Replacements in a Minibinder Directed at a DinB-like Protein

A tryptophan, the very last residue of the target chain, marked one edge of the binding site. The target was a DinB-like domain-containing protein from Acidobacteriota, possibly one domain of it, and the binder had 63 residues. Every structure and outcome described here was computed, and none rests on a binding measurement.

Target sequence: MEQRDKDRLLSNLKSLPNELEDLLKDLDEQTLRWRPIPNKWSVKEIMCHLRDMEQLAYLARYRRILTEDNPQLANVDQDRIAFESDYINQDANAALKEFKQLRRETIQTLGATPTEVWSRSGTHETDGPLTVEQLVVRQIKGNDLNHLVQMKDIVRLKMPW

Starting binder sequence: MRRFSRPLTRGERAALFIRYLRRSNEREADRRASGGSDLPDADASSEIYSRREILEQLRAYLA

Backbone model:
Amino acid sequence: MEQRDKDRLLSNLKSLPNELEDLLKDLDEQTLRWRPIPNKWSVKEIMCHLRDMEQLAYLARYRRILTEDNPQLANVDQDRIAFESDYINQDANAALKEFKQLRRETIQTLGATPTEVWSRSGTHETDGPLTVEQLVVRQIKGNDLNHLVQMKDIVRLKMPW
Amino acid sequence: MRRFSRPLTRGERAALFIRYLRRSNEREADRRASGGSDLPDADASSEIYSRREILEQLRAYLA
Repeated sequence: MEQRDKDRLLSNLKSLPNELEDLLKDLDEQTLRWRPIPNKWSVKEIMCHLRDMEQLAYLARYRRILTEDNPQLANVDQDRIAFESDYINQDANAALKEFKQLRRETIQTLGATPTEVWSRSGTHETDGPLTVEQLVVRQIKGNDLNHLVQMKDIVRLKMPW
Repeated sequence: MRRFSRPLTRGERAALFIRYLRRSNEREADRRASGGSDLPDADASSEIYSRREILEQLRAYLA
């Protein structure tokens, strides 16, 4: 991995907090808690999910890979966390604030890490070996981009004007 | 944010809703195929909606 590649990935990670802030700006509680179908998440619930995954699935794993030799990375039980946390009854703007603080810590941790060190890996319970670089790519594509699109779609469905 | 540029037509709302549910089905299918990995995107629902069920939910959304 080149320094240029590291800088691009960090730039992609930095963009999500601002996009989420713009998206949630001026949304009322009725919109934040609205579910397109009874069994699907609202914008609020996705925001809470992003906060929890930032802490448990990404920041915690980066810190372990950077301080331990090939740590064993257990699956995060996303369904249990969502059930126990009662996302629908939380404050979406508080969750956004917490997410932004956690993302700053992720960016600080990764940014302070020399580029060559991004080849360090842990062993994910299900997916096997993952380097820091690979986990960052998964975070951007599989977490950030997909949930941002999901949230934008929900807002458009609720506010089609 | 472009949601204020002009209202969506009823057809555009329908297309957006169908695409939203198809994307949701794809996420759940990916999760099932992943052997329980937490790296595919999550959604609260573990259901995959049939074509008939999508149309039923669409009628409720458009009502």

The binder's first helix lay against target Ile37, Ile154 and Leu157, and its second reached target Trp34 and Ile37. The long loop between them passed target Arg61, Gln78, His124 and His147. Each design was built from, and compared with, the best so far, called the working design, which was initially the starting binder.

1. L39T/A44F/Y61M was predicted to weaken binding. Binder Leu39 had rested against target His124 and Asp127, whereas the shorter threonine made only a backbone hydrogen bond to target Gln78. In the second helix, Met61 kept target Leu157 but lost the tyrosine's hydrogen bond to its backbone and the packing on target Trp34. These losses may have outweighed the wider contact of binder Phe44 with target Asn39, Lys40 and Trp41.

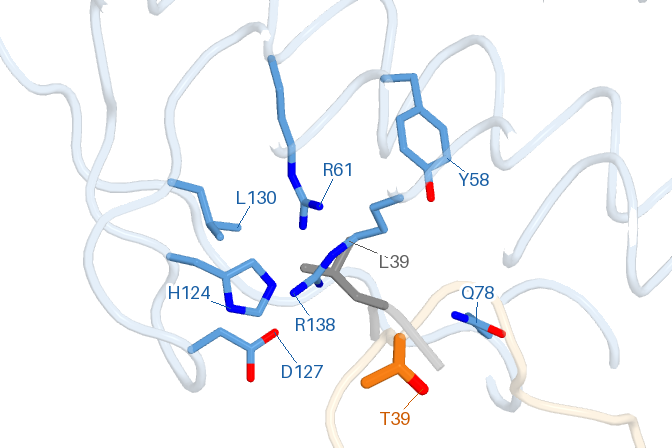
L39T near target Gln78, His124 and Asp127, with the old side chain gray, the new one orange and target residues blue. These views use one predicted model apiece and draw its polar contacts as dashes; the text goes by what most predictions agree on, which may be fewer bonds.

2. With Y20F/R23T, in the first helix, the modelled interaction got weaker. Binder Phe20 kept the tyrosine's contacts with target Pro36, Ile154 and Leu157 and added Lys40 and Gln150. Binder Thr23, however, no longer reached target Val149. Losing the long arginine was the more visible cost, although the missing tyrosine hydroxyl could also have mattered.

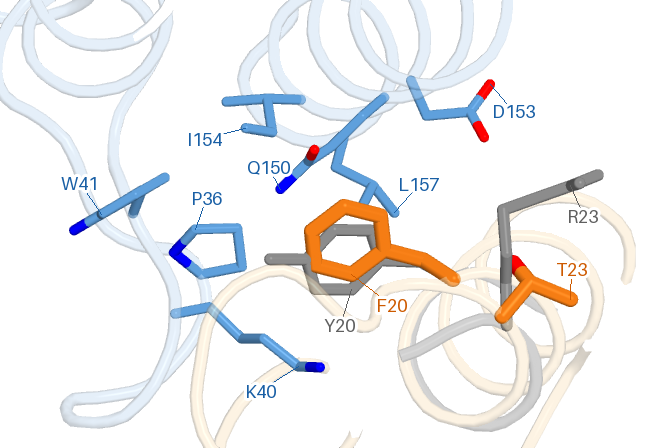
Y20F/R23T beside target Pro36, Lys40, Gln150, Ile154 and Leu157.

3. L16V/R23G/S45Y was expected to hurt binding. Binder Val16 still touched target Asp153 and Leu157 but fell short of Arg156, and binder Gly23 gave up target Val149. In the loop, Tyr45 lost the serine's backbone hydrogen bond to target Asn39 and its contact with target Lys40. All three positions lost something, and valine and glycine also suit a helix less well than the residues they replaced.

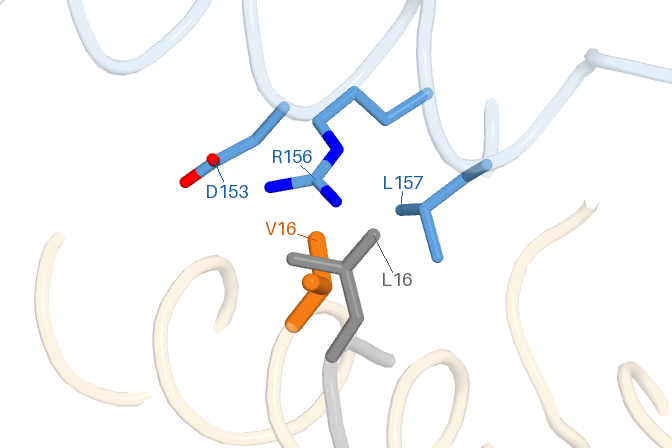
L16V with target Asp153, Arg156 and Leu157.

4. S34A/G35L/A42H left predicted binding about the same and was not kept. Binder positions 34 and 35 only grazed target Thr126, before and after. Binder Ala42 had made little contact, while histidine packed against target Gln78 and hydrogen-bonded to it. The loop evidently had room for a ring here, though this combination brought no net gain.

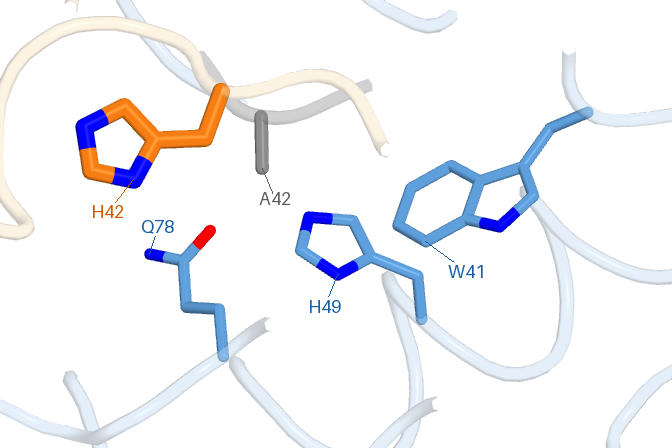
A42H among target Trp41, His49 and Gln78.

5. For L21I/A44E, the prediction was weaker binding. Binder Ile21 met target Ile37, as the leucine had. Binder Glu44 gained a hydrogen bond to target Trp41 but brought its negative charge close to target Glu45. Charge repulsion was one possible cause, and a β-branched isoleucine within the first helix was another.

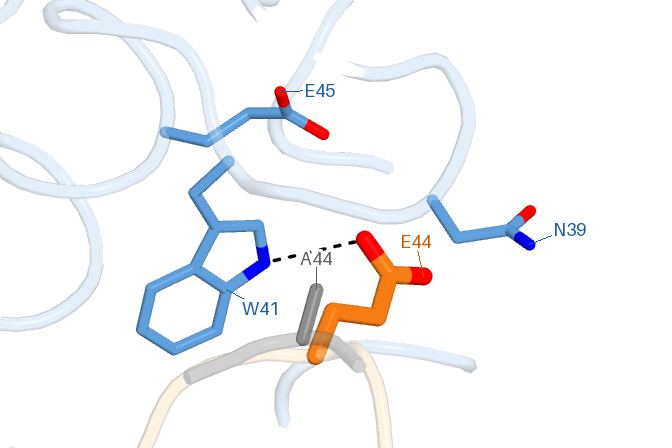
A44E near target Asn39, Trp41 and Glu45.

6. R3Y/G35R/A44E made no appreciable difference to the modelled interaction. Binder Tyr3 and Arg35 scarcely met the target. Binder Glu44 lay against target Trp41, this time without the hydrogen bond or the close approach to target Glu45. Glutamate could therefore be tolerated here, which left open how much it had contributed in design 5.

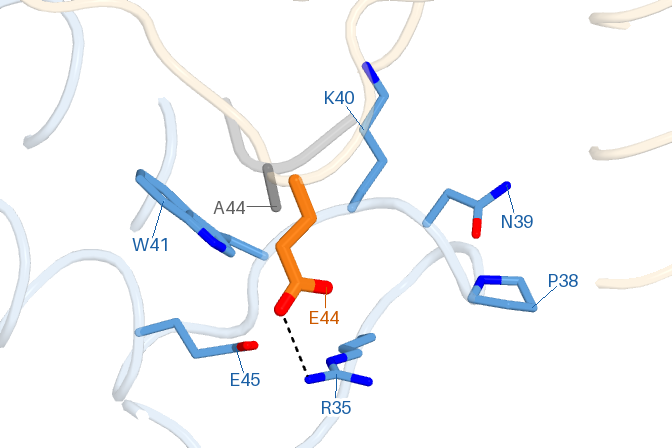
A44E with target Asn39, Lys40, Trp41 and Glu45.

7. R3D/D41P was expected neither to help nor to hurt. Binder position 3 had no lasting contact with either charge. Binder Asp41 had hydrogen-bonded to the backbone of target Asn143 and touched His147, whereas proline packed against target Gly142, Asn146 and His147. A compact nonpolar residue apparently served as well as the acid, and the starting binder remained the working design.

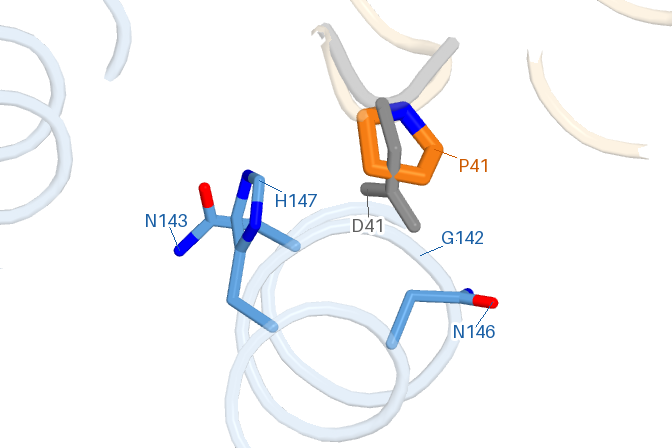
D41P against target Gly142, Asn143, Asn146 and His147.

8. L8F/L21E was predicted to weaken binding greatly. The complex could not be modelled with confidence, so only the old contacts offered clues. Binder Leu8 had lain against target Arg156 and Pro160, and binder Leu21 against target Ile37. A bulkier ring may have fitted poorly at the first site, and a charge would be ill suited to the greasy surface of the second.

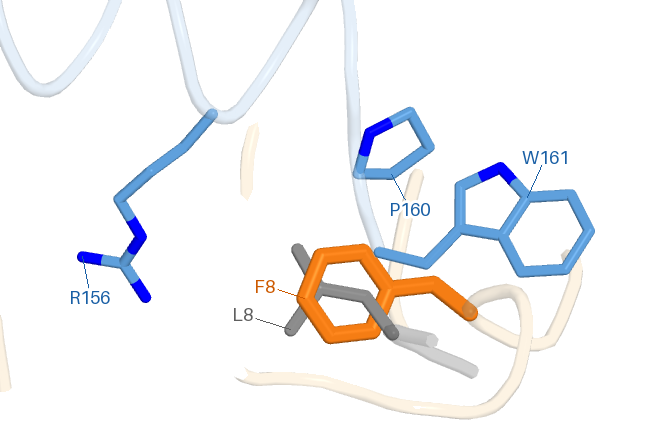
L8F near target Arg156, Pro160 and Trp161.

9. With R3Y/A42M/A44N, the modelled interaction was essentially unchanged. Binder Tyr3 reached target Lys152, while binder Met42 only brushed its surroundings. Binder Asn44 added contact with target Lys40 and a hydrogen bond to the backbone of target Trp41. Elsewhere, binder Leu8 left target Pro160 and binder Arg13 formed new hydrogen bonds nearby. These exchanges did not amount to an advantage.

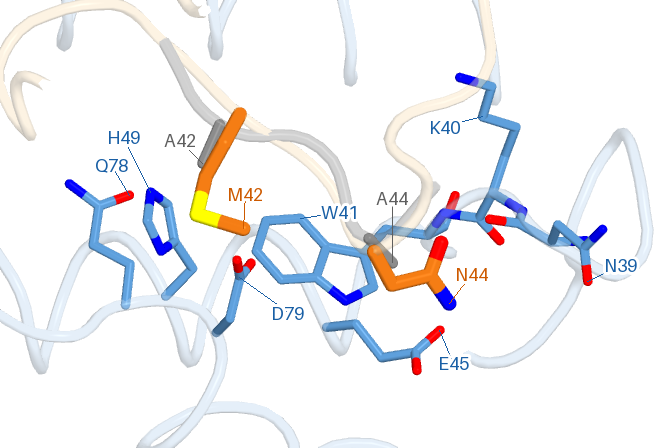
A42M/A44N with target Lys40, Trp41, His49, Gln78 and Asp79.

10. L8F/F17K/S37M was expected to hurt binding severely. No reliable bound arrangement emerged. Binder Phe17 had covered target Ile37 and Leu157, a nonpolar patch that lysine would match poorly, and methionine could not reproduce the hydrogen bond from binder Ser37 to target Asp127. L8F was shared with design 8, making it suspect, but it was never tested alone.

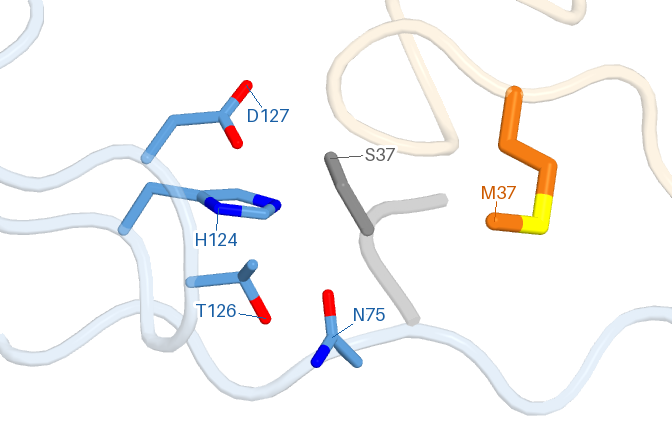
S37M near target Asn75, His124, Thr126 and Asp127, with the variant laid onto the earlier design's pose.

11. F17V/L21A/D38Q led to much weaker predicted binding. Here too the binder's placement was uncertain. Two replacements shrank the hydrophobic residues that had covered target Ile37. The third removed the charge of binder Asp38, which had formed a salt bridge with target Arg61 and hydrogen bonds to target His124 and the Val76 backbone. Either kind of loss could have been responsible.

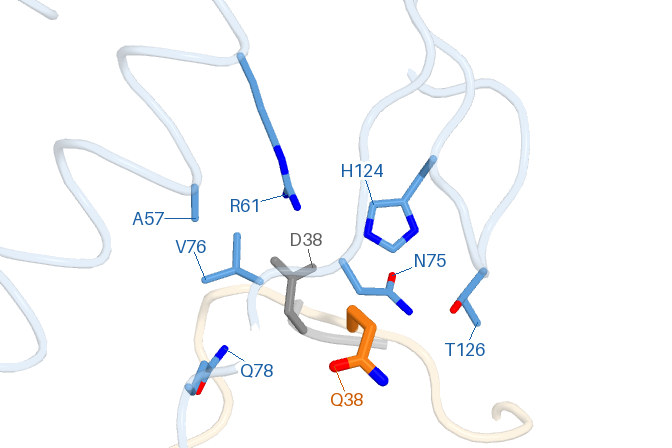
D38Q among target Arg61, Asn75, Val76, Gln78 and His124.

12. The modelled interaction got weaker with L16G/A44I/Y49F. Binder Ile44 and Phe49 kept their predecessors' partners, target Trp41 for the first and target Ile37 and Lys40 for the second. Binder Gly16 lost target Asp153 and Arg156 and hardly reached Leu157, and neighbouring Tyr20 came away from target Ile154. As in design 3, a smaller residue at position 16 probably loosened the helix's fit.

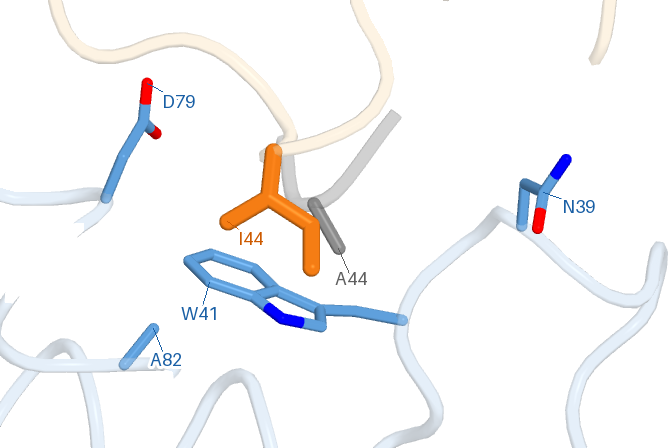
A44I near target Asn39, Trp41 and Asp79.

13. P40V/A42H was predicted to strengthen binding and became the working design. Binder His42 packed on target Gln78 and now hydrogen-bonded to target Asp79. Binder Val40 only skimmed target Arg138, but adjacent Leu39 gained target Tyr58 and Leu135. Since A42H had brought no gain in design 4, removing the rigid proline may have let the loop settle more closely, alone or together with the histidine.

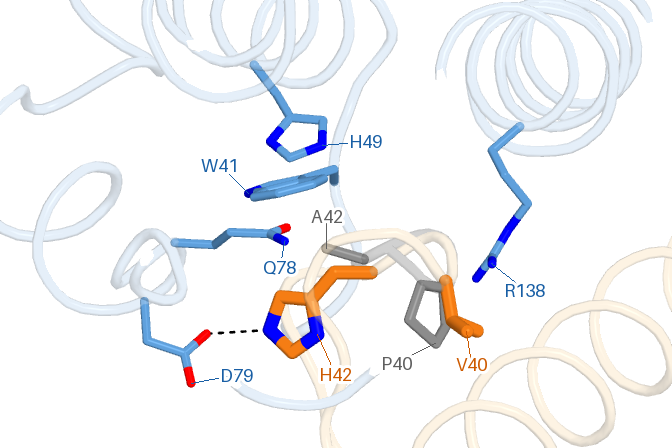
P40V/A42H with target Trp41, Gln78, Asp79 and Arg138.

14. D41A/A44G/Q57H was expected to help further, and its replacements were carried forward with the previous two. Binder Ala41 kept target His147 but gave up the aspartate's latest hydrogen bond, to target Asn146. Binder Gly44 largely withdrew from target Lys40 and Trp41, and His57, in the second helix, met target Ile37 as glutamine had. Elsewhere, binder Tyr20 and Leu21 gained target Lys40. The contacts did not clearly explain the improvement, though a more flexible loop with one less charge may have fitted more easily.

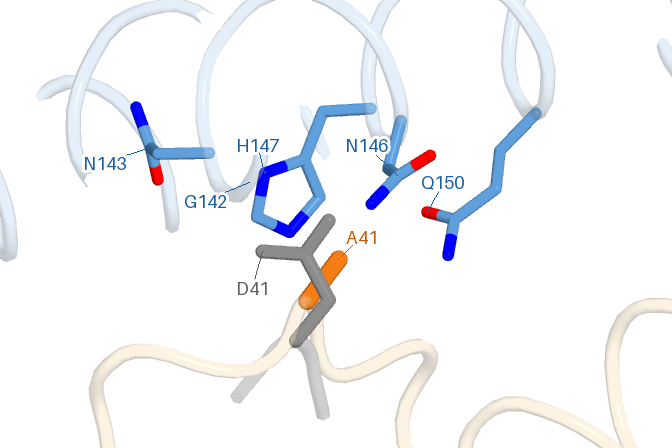
D41A beside target Asn143, Asn146 and His147.

15. R3D/R32E/S46N had little effect on predicted binding and was set aside. In the new working design, binder Arg3 lay near the like charge of target Lys152. Aspartate removed that pairing but found no regular partner. Binder Glu32 stayed clear of the target and Asn46 only grazed target Asp79, so these positions seemed peripheral.

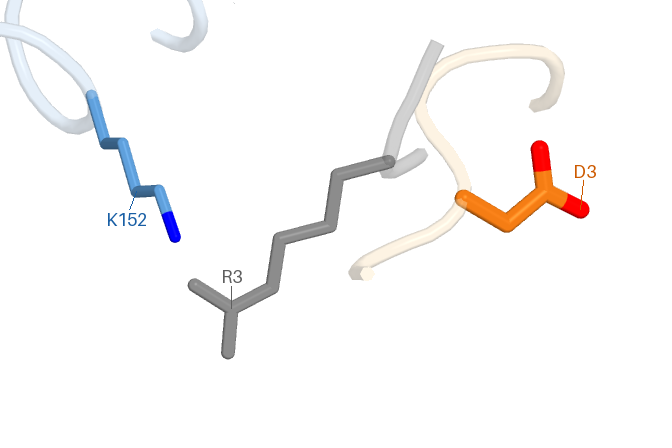
R3D with target Lys152.

16. With M1S/R27E/R59E, the modelled interaction held roughly steady. Binder positions 1 and 59 had no persistent target contact before or after. In the first helix, Glu27 hydrogen-bonded to target Gln150, against which arginine had packed. A neutral amide can pair with either charge, which may explain why the reversal was tolerated.

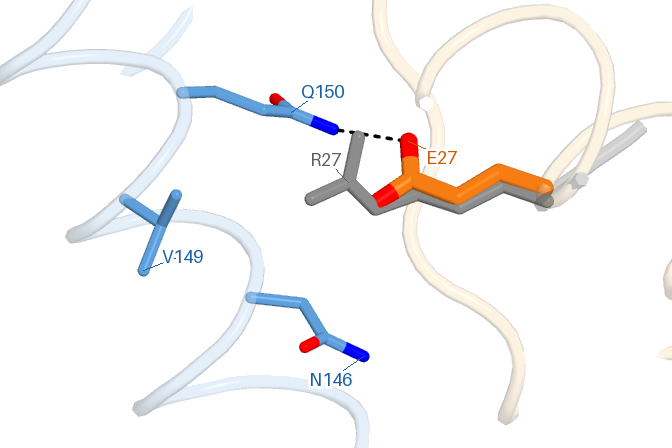
R27E near target Asn146, Val149 and Gln150.

17. R3D/R32E/Y49L was predicted to leave binding much as it was, and was not adopted. Binder Asp3 made a backbone hydrogen bond to target Arg156, and Glu32 again had no partner. Binder Leu49 lost the tyrosine's contact with target Lys40 and scarcely reached Ile37. The aromatic ring appeared dispensable, at least in this combination.

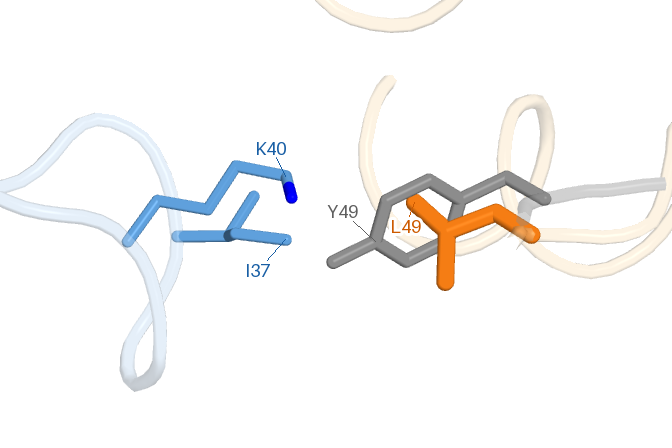
Y49L with target Ile37 and Lys40.

Design 14 was the best overall, carrying P40V/D41A/A42H/A44G/Q57H. It had a confidently modelled interface and was predicted to bind far more strongly than the starting binder.

Final binder sequence: MRRFSRPLTRGERAALFIRYLRRSNEREADRRASGGSDLVAHDGSSEIYSRREILEHLRAYLA

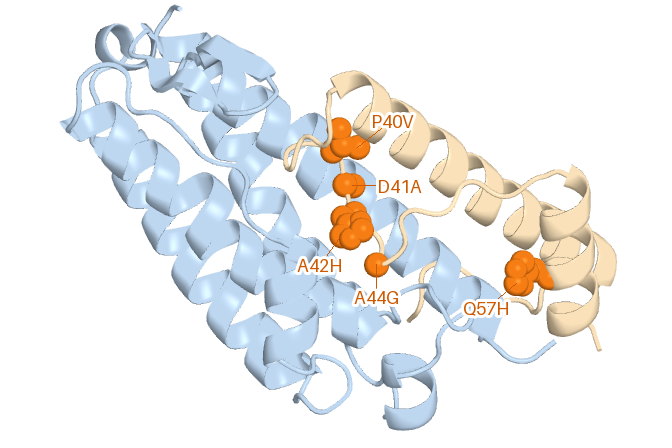
The whole final complex, with the target pale blue, the binder pale orange and the side chains that differ from the start as orange spheres.

Because replacements always came in groups, the lessons for single positions remained inferences. The predictions favored full-sized hydrophobic residues on the binder's first helix, with Leu16, Phe17, Tyr20 and Leu21 covering the target surface around Ile37, Lys40, Ile154 and Leu157. They also favored keeping binder Leu8 against target Arg156, the long Arg23 reaching target Val149 and Asp153, and Tyr61 against target Trp34 and Leu157. Designs that shortened these side chains, put a charge at position 17 or 21, or placed phenylalanine at position 8 were all predicted to bind more weakly.

In the binder's loop, the predictions favored Ser37 as a hydrogen-bond partner for target Asp127, acidic Asp38 for target Arg61 and His124, and hydrophobic Leu39 for target Tyr58 and Leu135. The best arrangement followed these with valine in place of proline at 40, a small uncharged residue at 41, histidine at 42 facing target Gln78 and Asp79, and glycine at 44, where larger side chains never accompanied a gain. Changes at outlying binder positions such as 1, 3, 32 and 59 offered no predicted benefit.